# A nanobody against Chromobacteriaceae GMP synthase

A glutamate on a helix of the target, GMP synthase from Chromobacteriaceae, sits at the center of this site, with the starting nanobody's CDR3 gathered around it. Tryptophans lie nearby, and the helix runs on into an acidic edge.

Target: MKPIAIIQHVSLDGPEYFLDYLNRQAIPSRVFQVYAGDTLPEDVSLYAGVASFGGPMSVNDEALHDWILPEIAFLQRAIAADVPVIGHCLGGQLLARALGARVVKADIPEIGWIDLQTEPGTLARAWFGECSPLRVFQWHSDTFALPEGASLLVSSPYCRNQAFLYGGKHLGMQFHCEVKVEMIRQWLQVGYQEIDAHDLPSVMSAEGIAASLEMGMAQSHAQADVIYQRWLRGVYG

Starting nanobody: QLQLVESGGGLVQAGGSMRLSCAASRNIVNFEVGWHRQAPGKQRELVAKIFRTSTDYADSVKGRFTISRDNTKNTVYLQMNSLKVEDTAVYYCAAKAPLSGYEYWGQGTQVTVSS

Modelled complex:
């Protein structure tokens, strides 16, 4: 069974529940910590799928991060070879960039538990299920344009482009369905001042995030199971 | 909302020294803070940055400029020594949020180095 390539961009933003899901399915994986000097292989055919995760970097700061252009090229090779890609937050933005879409500052940041609206139709239902509203964890200030030929699947009141599907197999998400309790607790410790820097309806207080942590996490992982099962169907058939 | 205010700019003779300050309206202890500059007709460039105790400098200013921070005052400093005419620019303070990467920018302060 070919492994899943996992791309991690920073120590505080790992694959988390995605890796737990793969392990429960006995699916092999390899983590590339590109921030720590790991290099992505030239031959994408060694992997059954590619999963890219978050980070505070902008996809437009190629001059600051020597892994950005190599990762975009790797994702382009995966798309060309019909190797399914799934992107979370920064990883979704990198996938959008690999498909030729612009990534820019969002009009308004989103931090905390945010309700998403699924687009009408069978495609959004197939990838996200019947759940309404779709409650997800957000921590982002950039957004992606919808790539040409992609279908928009979900949106929020604050950021229209929350998830897209390209080529029936490549999913880009602006939100975090992979987070776990300890990761969010660490993010609250590190990002308290970031929350405090905003007084916006799209930014939940640290206390509000913590108060909803148990229920929000259960809902988030249930949603992640739907998304990951559907994506893996395209990976292994 | 977080605001950044630069101060300390002005006119100085070549070979002189100047210290710039960037005062933050909120606690930015976990932010990466940088000084950037834009000379007339040129693109804005990073001069120096600090994250916690880690510092980094543009090659053109190494050995002459020092970035530091005082977290009790929510202020980041740029000490500029051995100033050259080519250091003439508007200097901007920027703070980058640790998780989202959002950048807050000040309005800038003019530094003019006369020959």
């Amino acid at each position: 069974m070919k492994p899943i390539a996992i791309i991690q961009h920073v120590s505080l933003d790992g694959p988390e529940y995605f890796l737990d899901y793969l392990n429960r399915q006995a699916i092999p994986s390899r983590v590339f910590q590109v921030y720590a000097g790991d290099t992505l292989p030239e031959d994408v055919s060694l992997y059954a799928g590619v999963a890219s995760f978050g980070g505070p970097m902008s996809v437009n700061d190629e001059a600051l991060h020597d892994w950005i252009l190599p990762e975009i090229a790797f994702l382009q090779r995966a798309i060309a070879a019909d190797v399914p890609v799934i992107g979370h937050c920064l990883g979704g933005q990198l996938l959008a960039r690999a498909l030729g879409a612009r990534v820019v500052k969002a009009d308004i940041p989103e931090i905390g538990w945010i309700d998403l609206q699924t687009e009408p139709g069978t495609l959004a239902r197939a990838w996200f299920g019947e759940c309404s509203p779709l409650r997800v964890f957000q921590w982002h200030s950039d957004t992606f344009a919808l790539p040409e030929g992609a279908s928009l699947l979900v949106s929020s009141p604050y950021c229209r482009n929350q998830a897209f599907l390209y080529g029936g197999k490549h999913l880009g998400m602006q939100f975090h369905c992979e987070v776990k309790v300890e990761m969010i607790r660490q993010w609250l410790q590190v990002g308290y001042q970031e929350i405090d820097a905003h007084d916006l309806p799209s930014v939940m207080s640290a206390e509000g995030i913590a108060a909803s942590l148990e229920m929000g996490m259960a809902q988030s992982h249930a949603q992640a199971d739907v998304i990951y099962q559907r994506w893996l169907r395209g990976v292994y058939g | 909302q977080l605001q950044l205010v630069e101060s300390g700019g002005g006119l100085v003779q070549a070979g002189g020294s100047m210290r710039l300050s960037c005062a933050a309206s909120r606690n930015i202890v976990n932010f990466e803070v940088g000084w950037h500059r834009q000379a007339p007709g040129k693109q804005r460039e990073l001069v120096a940055k600090i994250f916690r105790t880690s510092t980094d400098y543009a090659d053109s200013v190494k050995g002459r400029f020092t970035i530091s921070r005082d977290n009790t005052k929510n202020t980041v400093y740029l000490q500029m020594n051995s100033l050259k005419v080519e250091d003439t620019a508007v200097y901007y303070c920027a703070a980058k949020a640790p998780l989202s990467g959002y950048e807050y920018w000040g309005q800038g302060t003019q530094v003019t180095v006369s020959s």

Every structure and outcome here comes from computation, not measurement. Numbering is sequential along each chain rather than by an antibody scheme. Each candidate is made from the parent, the best design so far.

At the start, binder residues A97 to S100 surround that glutamate, target E194, while CDR1 lies along target V190, Q193 and D196. Binder L2, in the framework, forms a main-chain hydrogen bond with target A197.

## The helix and the S141 loop

The first candidate combines R26N and Y102Q and is predicted to bind better than the starting design. In CDR1, asparagine keeps the hydrogen bond that arginine makes to the backbone of target D196. In CDR3, glutamine rests against target S141, as the bulkier tyrosine does. These unchanged contacts do not explain the gain, and neither substitution can be credited alone. Both carry forward.

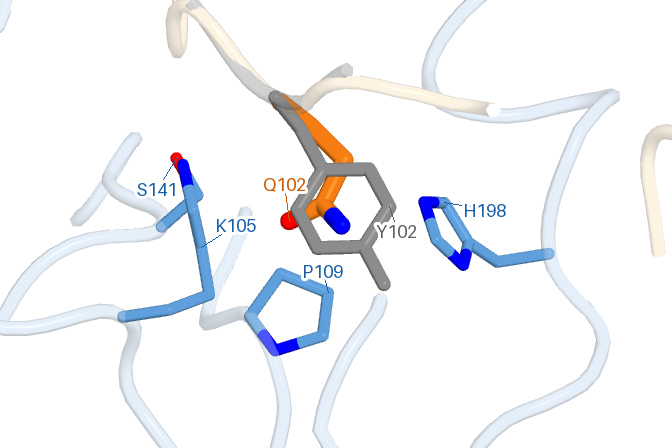
Y102Q is shown with the old side chain in gray, the new one in orange, and target K105, P109, S141 and H198 in blue. Here and below, any dashes link polar atoms that lie close in one sampled model; some don't hold up in repeat predictions, and the text doesn't count them.

With S100V, predicted affinity falls sharply. The parent's serine, in CDR3, sits against target H140, hydrogen-bonds through its backbone to target S141 and E194, and also bonds to E194 through its side chain. The valine variant cannot be placed reliably on the target. Valine has no hydroxyl to offer the carboxylate, and its branched shape probably crowds this polar spot. S100 stays.

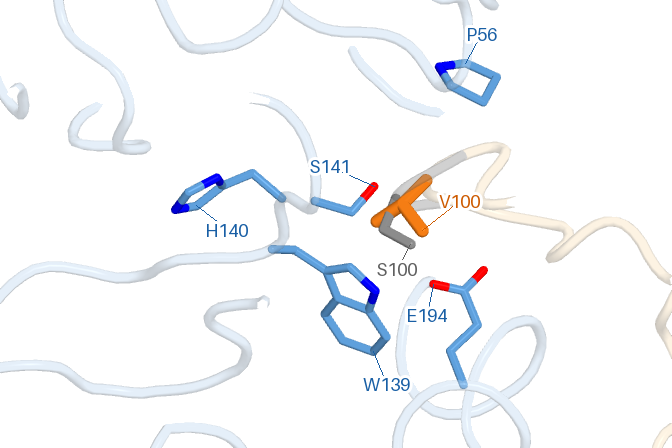
S100V is shown with target P56, W139, H140, S141 and E194.

N30L, in CDR1, outperforms the parent in silico. Asparagine hydrogen-bonds to target Q193 and the backbone of V190. Leucine gives up those side-chain bonds, lies across target V190, Y192 and Q193, and makes a backbone hydrogen bond to Q193. Binder N27 and the backbone of V29 also gain bonds to Q193. The likely reading is that this face of the helix rewards nonpolar cover while nearby groups satisfy the glutamine. This candidate becomes the parent.

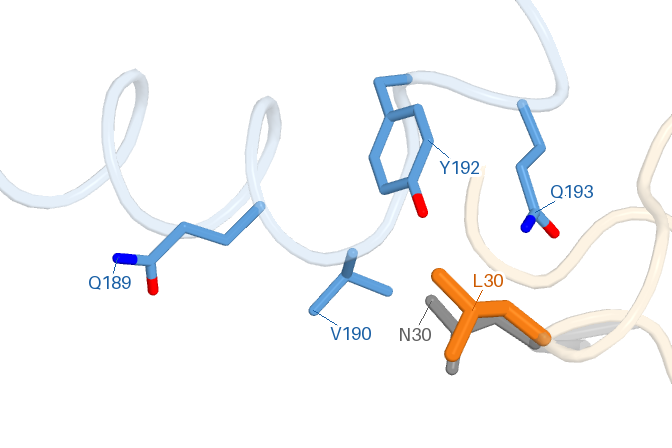
N30L is shown beside target Q189, V190, Y192 and Q193.

## The tryptophan patch

Pairing L99H with Y104L makes the nanobody far less likely to bind, by the model. In the parent's CDR3, L99 nestles against target W139, W187 and V190 and makes a backbone hydrogen bond to E194, while Y104 leans on target H198 and hydrogen-bonds to it. No dependable arrangement emerges for the variant. Histidine brings polarity to a greasy patch, and leucine cannot replace tyrosine's hydrogen bond, so either could be responsible. Neither is kept.

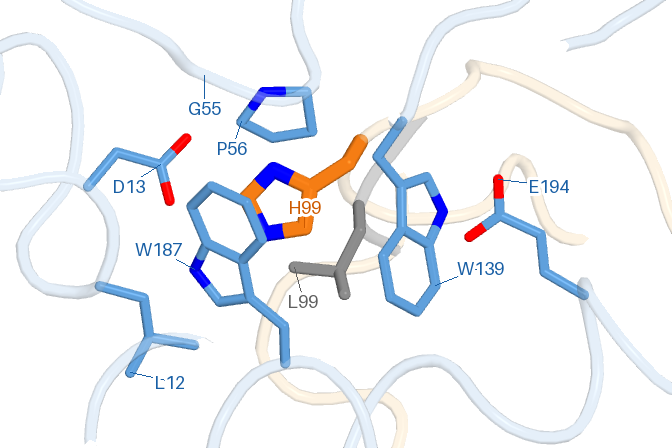
L99H is shown among target L12, D13, G55, P56, W139, W187 and E194.

L99W with S100F is expected to reduce affinity greatly. The parent's contacts with the target tryptophans, H140, S141 and E194 give way to an uncertain placement. Both new side chains are hydrophobic, but adjacent large rings may not fit here, and phenylalanine also removes the hydroxyl that bonds to E194. The parent stands.

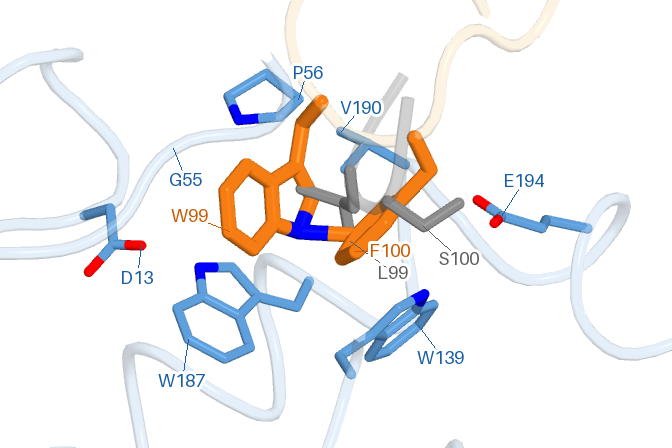
L99W and S100F are shown with target D13, G55, P56, W139, W187, V190 and E194.

## The acidic edge

Predicted affinity rises with N26R and N27G, both in CDR1. The restored arginine keeps the bond to the backbone of target D196 and adds a salt bridge to target D199. Glycine loses asparagine's hydrogen bond to target Q193 and only grazes that residue, while binder Y104 gains contact with target A197.

R26 lacks this salt bridge in the starting design, so its surroundings seem to matter. A flexible glycine next door may help it reach the aspartate, though no candidate separates the two substitutions. Both pass into the new parent.

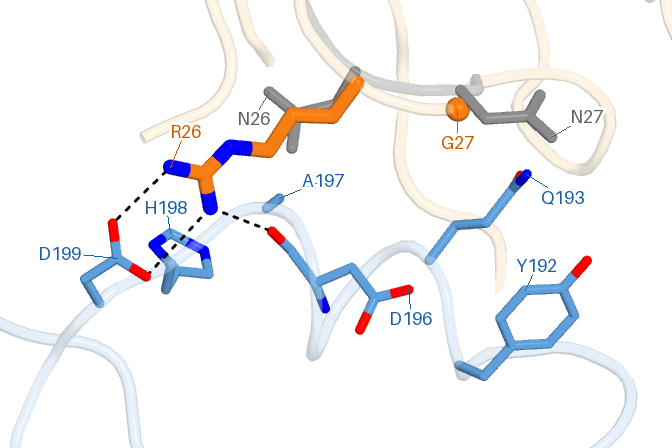
N26R and N27G are shown with target Y192, Q193, D196, A197, H198 and D199.

## CDR3 around E194

A97H is predicted to bind far worse. Alanine's methyl group sits directly against target E194, and with histidine there the model settles on no trustworthy complex. The space probably suits a small side chain and cannot take a ring. A97 is retained.

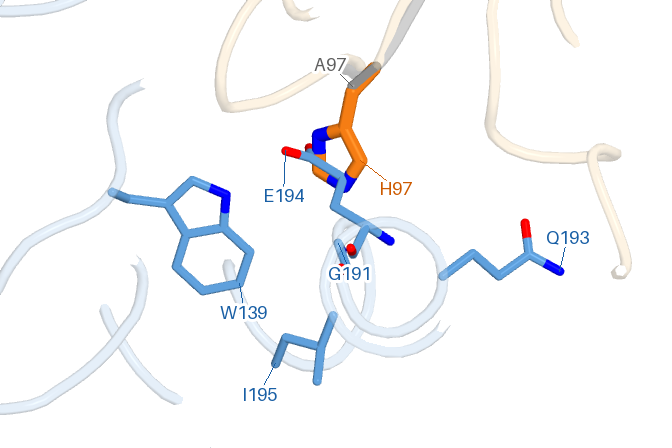
A97H is laid onto the parent's pose, with target W139, G191, Q193, E194 and I195.

The candidate carrying G101L and Y104L underperforms heavily in silico. In the parent, G101 only brushes target P56, K105 and S141, whereas Y104 contacts target A197 and H198 and hydrogen-bonds to the latter. The variant's binding mode is unresolved. Leucine at 101 may crowd the target or restrict a turn that glycine allows, and leucine at 104 removes both ring and hydroxyl. Y104L now appears in two large losses, but never alone, so its share is unknown. Both substitutions are dropped.

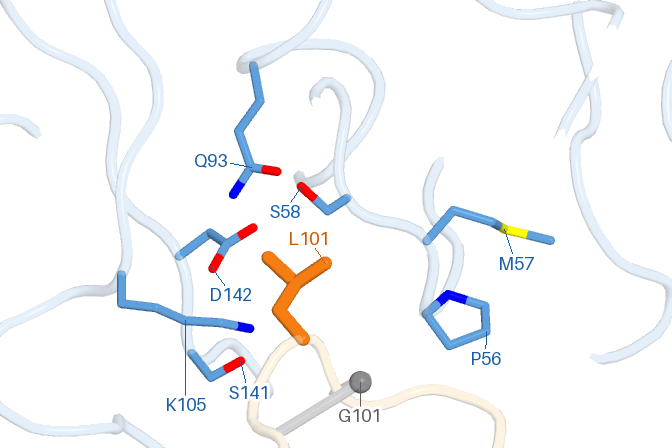
G101L is laid onto the parent's pose, with target P56, M57, S58, Q93, K105, S141 and D142.

P98S lowers predicted affinity. Proline fits against target V190 and E194, while serine makes only glancing contact with target P56 and V190. The ring plausibly supplies both nonpolar surface and a stiffer loop, and it remains in the parent.

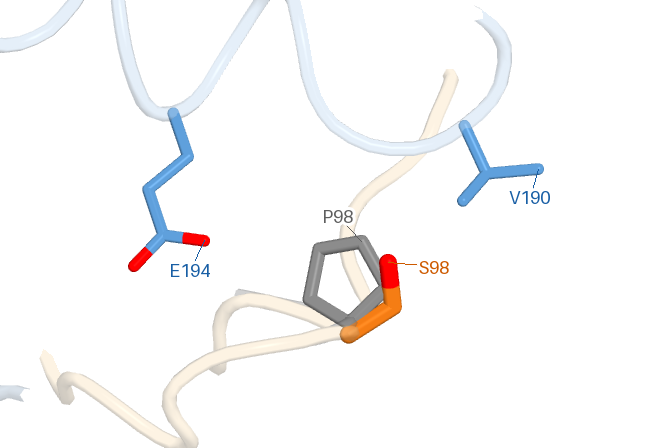
P98S is shown beside target V190 and E194.

## The Q193 face and neighboring CDR3 contacts

Together, G27E and F31H are predicted to bind much worse than the parent. E27 gains a backbone hydrogen bond to target Q193, but H31 scarcely reaches that residue, whereas phenylalanine lies against both Q193 and E194.

The nanobody also shifts. Binder L2 loses its contact and main-chain bond with target A197, and R26 loses its bond to target D196. Binder Q1, R26 and L46 instead meet target A197, Q193 and L64, respectively. Losing the phenyl ring could drive this, as could replacing glycine with a negative charge near an acidic surface. The parent is unchanged.

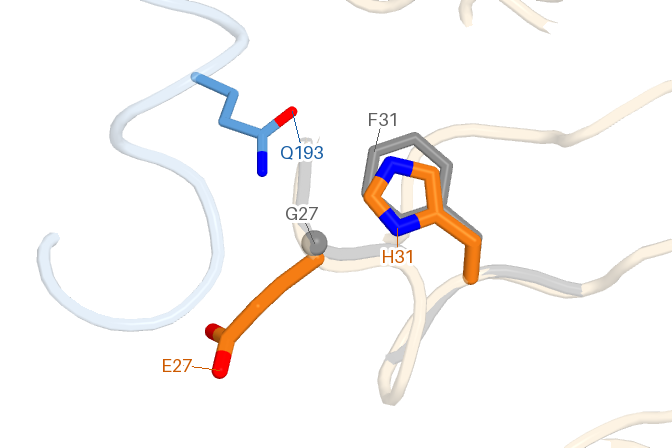
F31H and G27E are shown with target Q193, with the parent laid onto the new pose.

V29E leaves predicted affinity about the same. Either residue makes a backbone hydrogen bond to target Q193, which suggests that the side chain matters little in this exchange. The parent keeps valine.

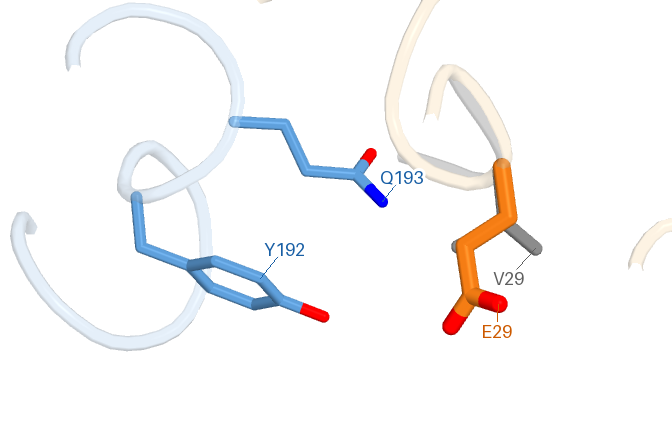
V29E is shown next to target Y192 and Q193.

By the model, a candidate with L30Y and Q102Y is much less likely to bind. Y30 retains contact with target V190 and Y192 and the backbone bond to Q193, but no longer rests against that glutamine. Y102 reaches target K105 and H198 as well as S141, so touching more residues is no guarantee of improvement. The contacts do not readily explain so large a loss or show which tyrosine causes it. Neither carries forward.

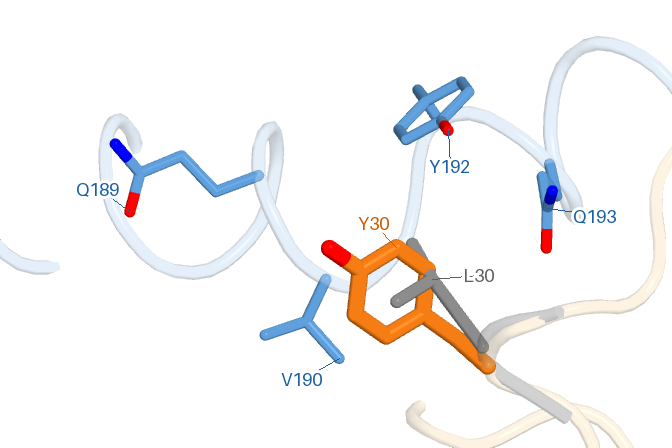
L30Y is shown with target Q189, V190, Y192 and Q193.

Combining V29Y and L99F sends predicted affinity steeply down. Y29 preserves the backbone bond to target Q193. F99 still meets target W139 and W187, but loses leucine's contact with V190 and its backbone bond to E194. Binder L30 also parts from target V190, and P98 from E194. These changes suggest that the larger ring at 99 displaces CDR3 from the helix, although a contribution from Y29 cannot be excluded. The candidate is set aside.

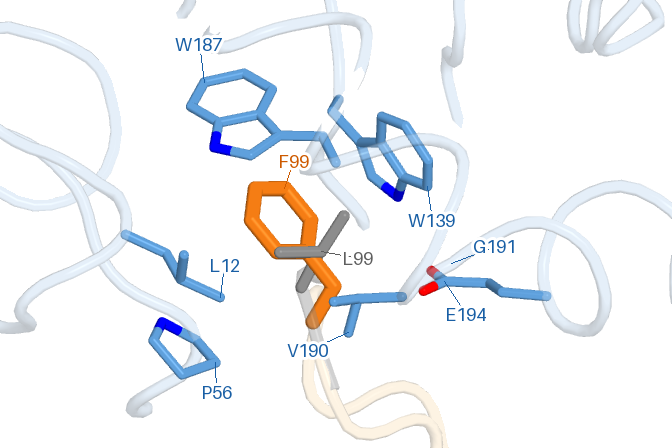
L99F is shown among target L12, P56, W139, W187, V190, G191 and E194.

L30I with P98I is expected to reduce affinity by a wide margin. I30 keeps its contact and backbone bond with target Q193, but trades V190 and Y192 for G191. I98 still touches target V190 and makes a backbone bond to E194 in place of proline's close contact. Branching near the backbone may fit the helix less well at 30, and losing proline may loosen CDR3. The effects cannot be separated, and neither substitution is kept.

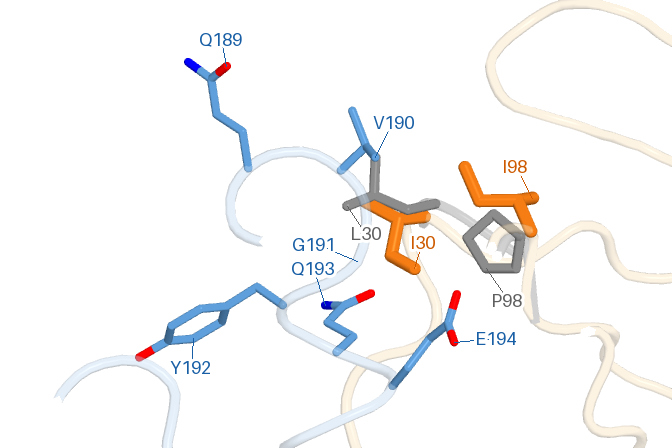
L30I and P98I are shown with target Q189, V190, G191, Y192, Q193 and E194.

## The whole interface

The best design is the parent established by N26R and N27G. Because position 26 returns to arginine, it differs from the start only by N27G, N30L and Y102Q. It is predicted to bind far better than the starting nanobody, and its interface is modelled with confidence.

Final nanobody: QLQLVESGGGLVQAGGSMRLSCAASRGIVLFEVGWHRQAPGKQRELVAKIFRTSTDYADSVKGRFTISRDNTKNTVYLQMNSLKVEDTAVYYCAAKAPLSGQEYWGQGTQVTVSS

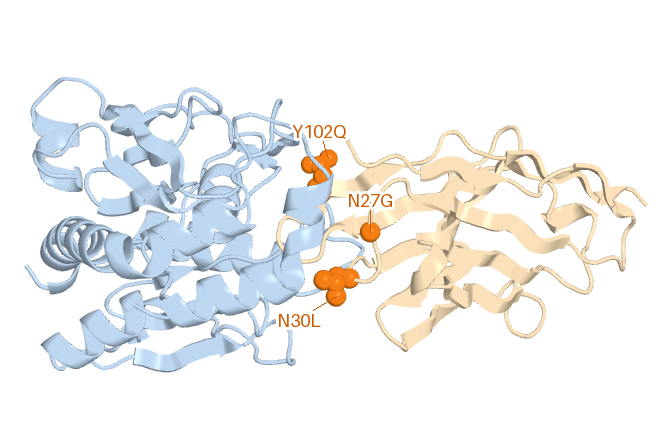
The final complex is shown with the target in pale blue, the binder in pale orange, and side chains that differ from the start as orange spheres.

The predictions favor a compact CDR3 fitted around target E194: a small alanine at 97, proline at 98, leucine at 99 against target W139, W187 and V190, and serine at 100 to bond with the carboxylate. Single substitutions support the choices at 97, 98 and 100. The case for L99, G101, Q102 and Y104, whose side chain meets target A197 and H198, rests on paired substitutions.

In CDR1, the predictions favor leucine at 30 across target V190, Y192 and Q193. With less certainty, they favor phenylalanine at 31 against the helix and arginine at 26 near target D199, with glycine beside it. Position 29 binds through its backbone and tolerates glutamate, while framework L2 holds a main-chain bond to target A197 in the favored pose.

By the model, the things to avoid are added bulk from 97 to 101, loss of the hydroxyl at 100, and polar replacements for the nonpolar side chains at 98 and probably at 31 and 99.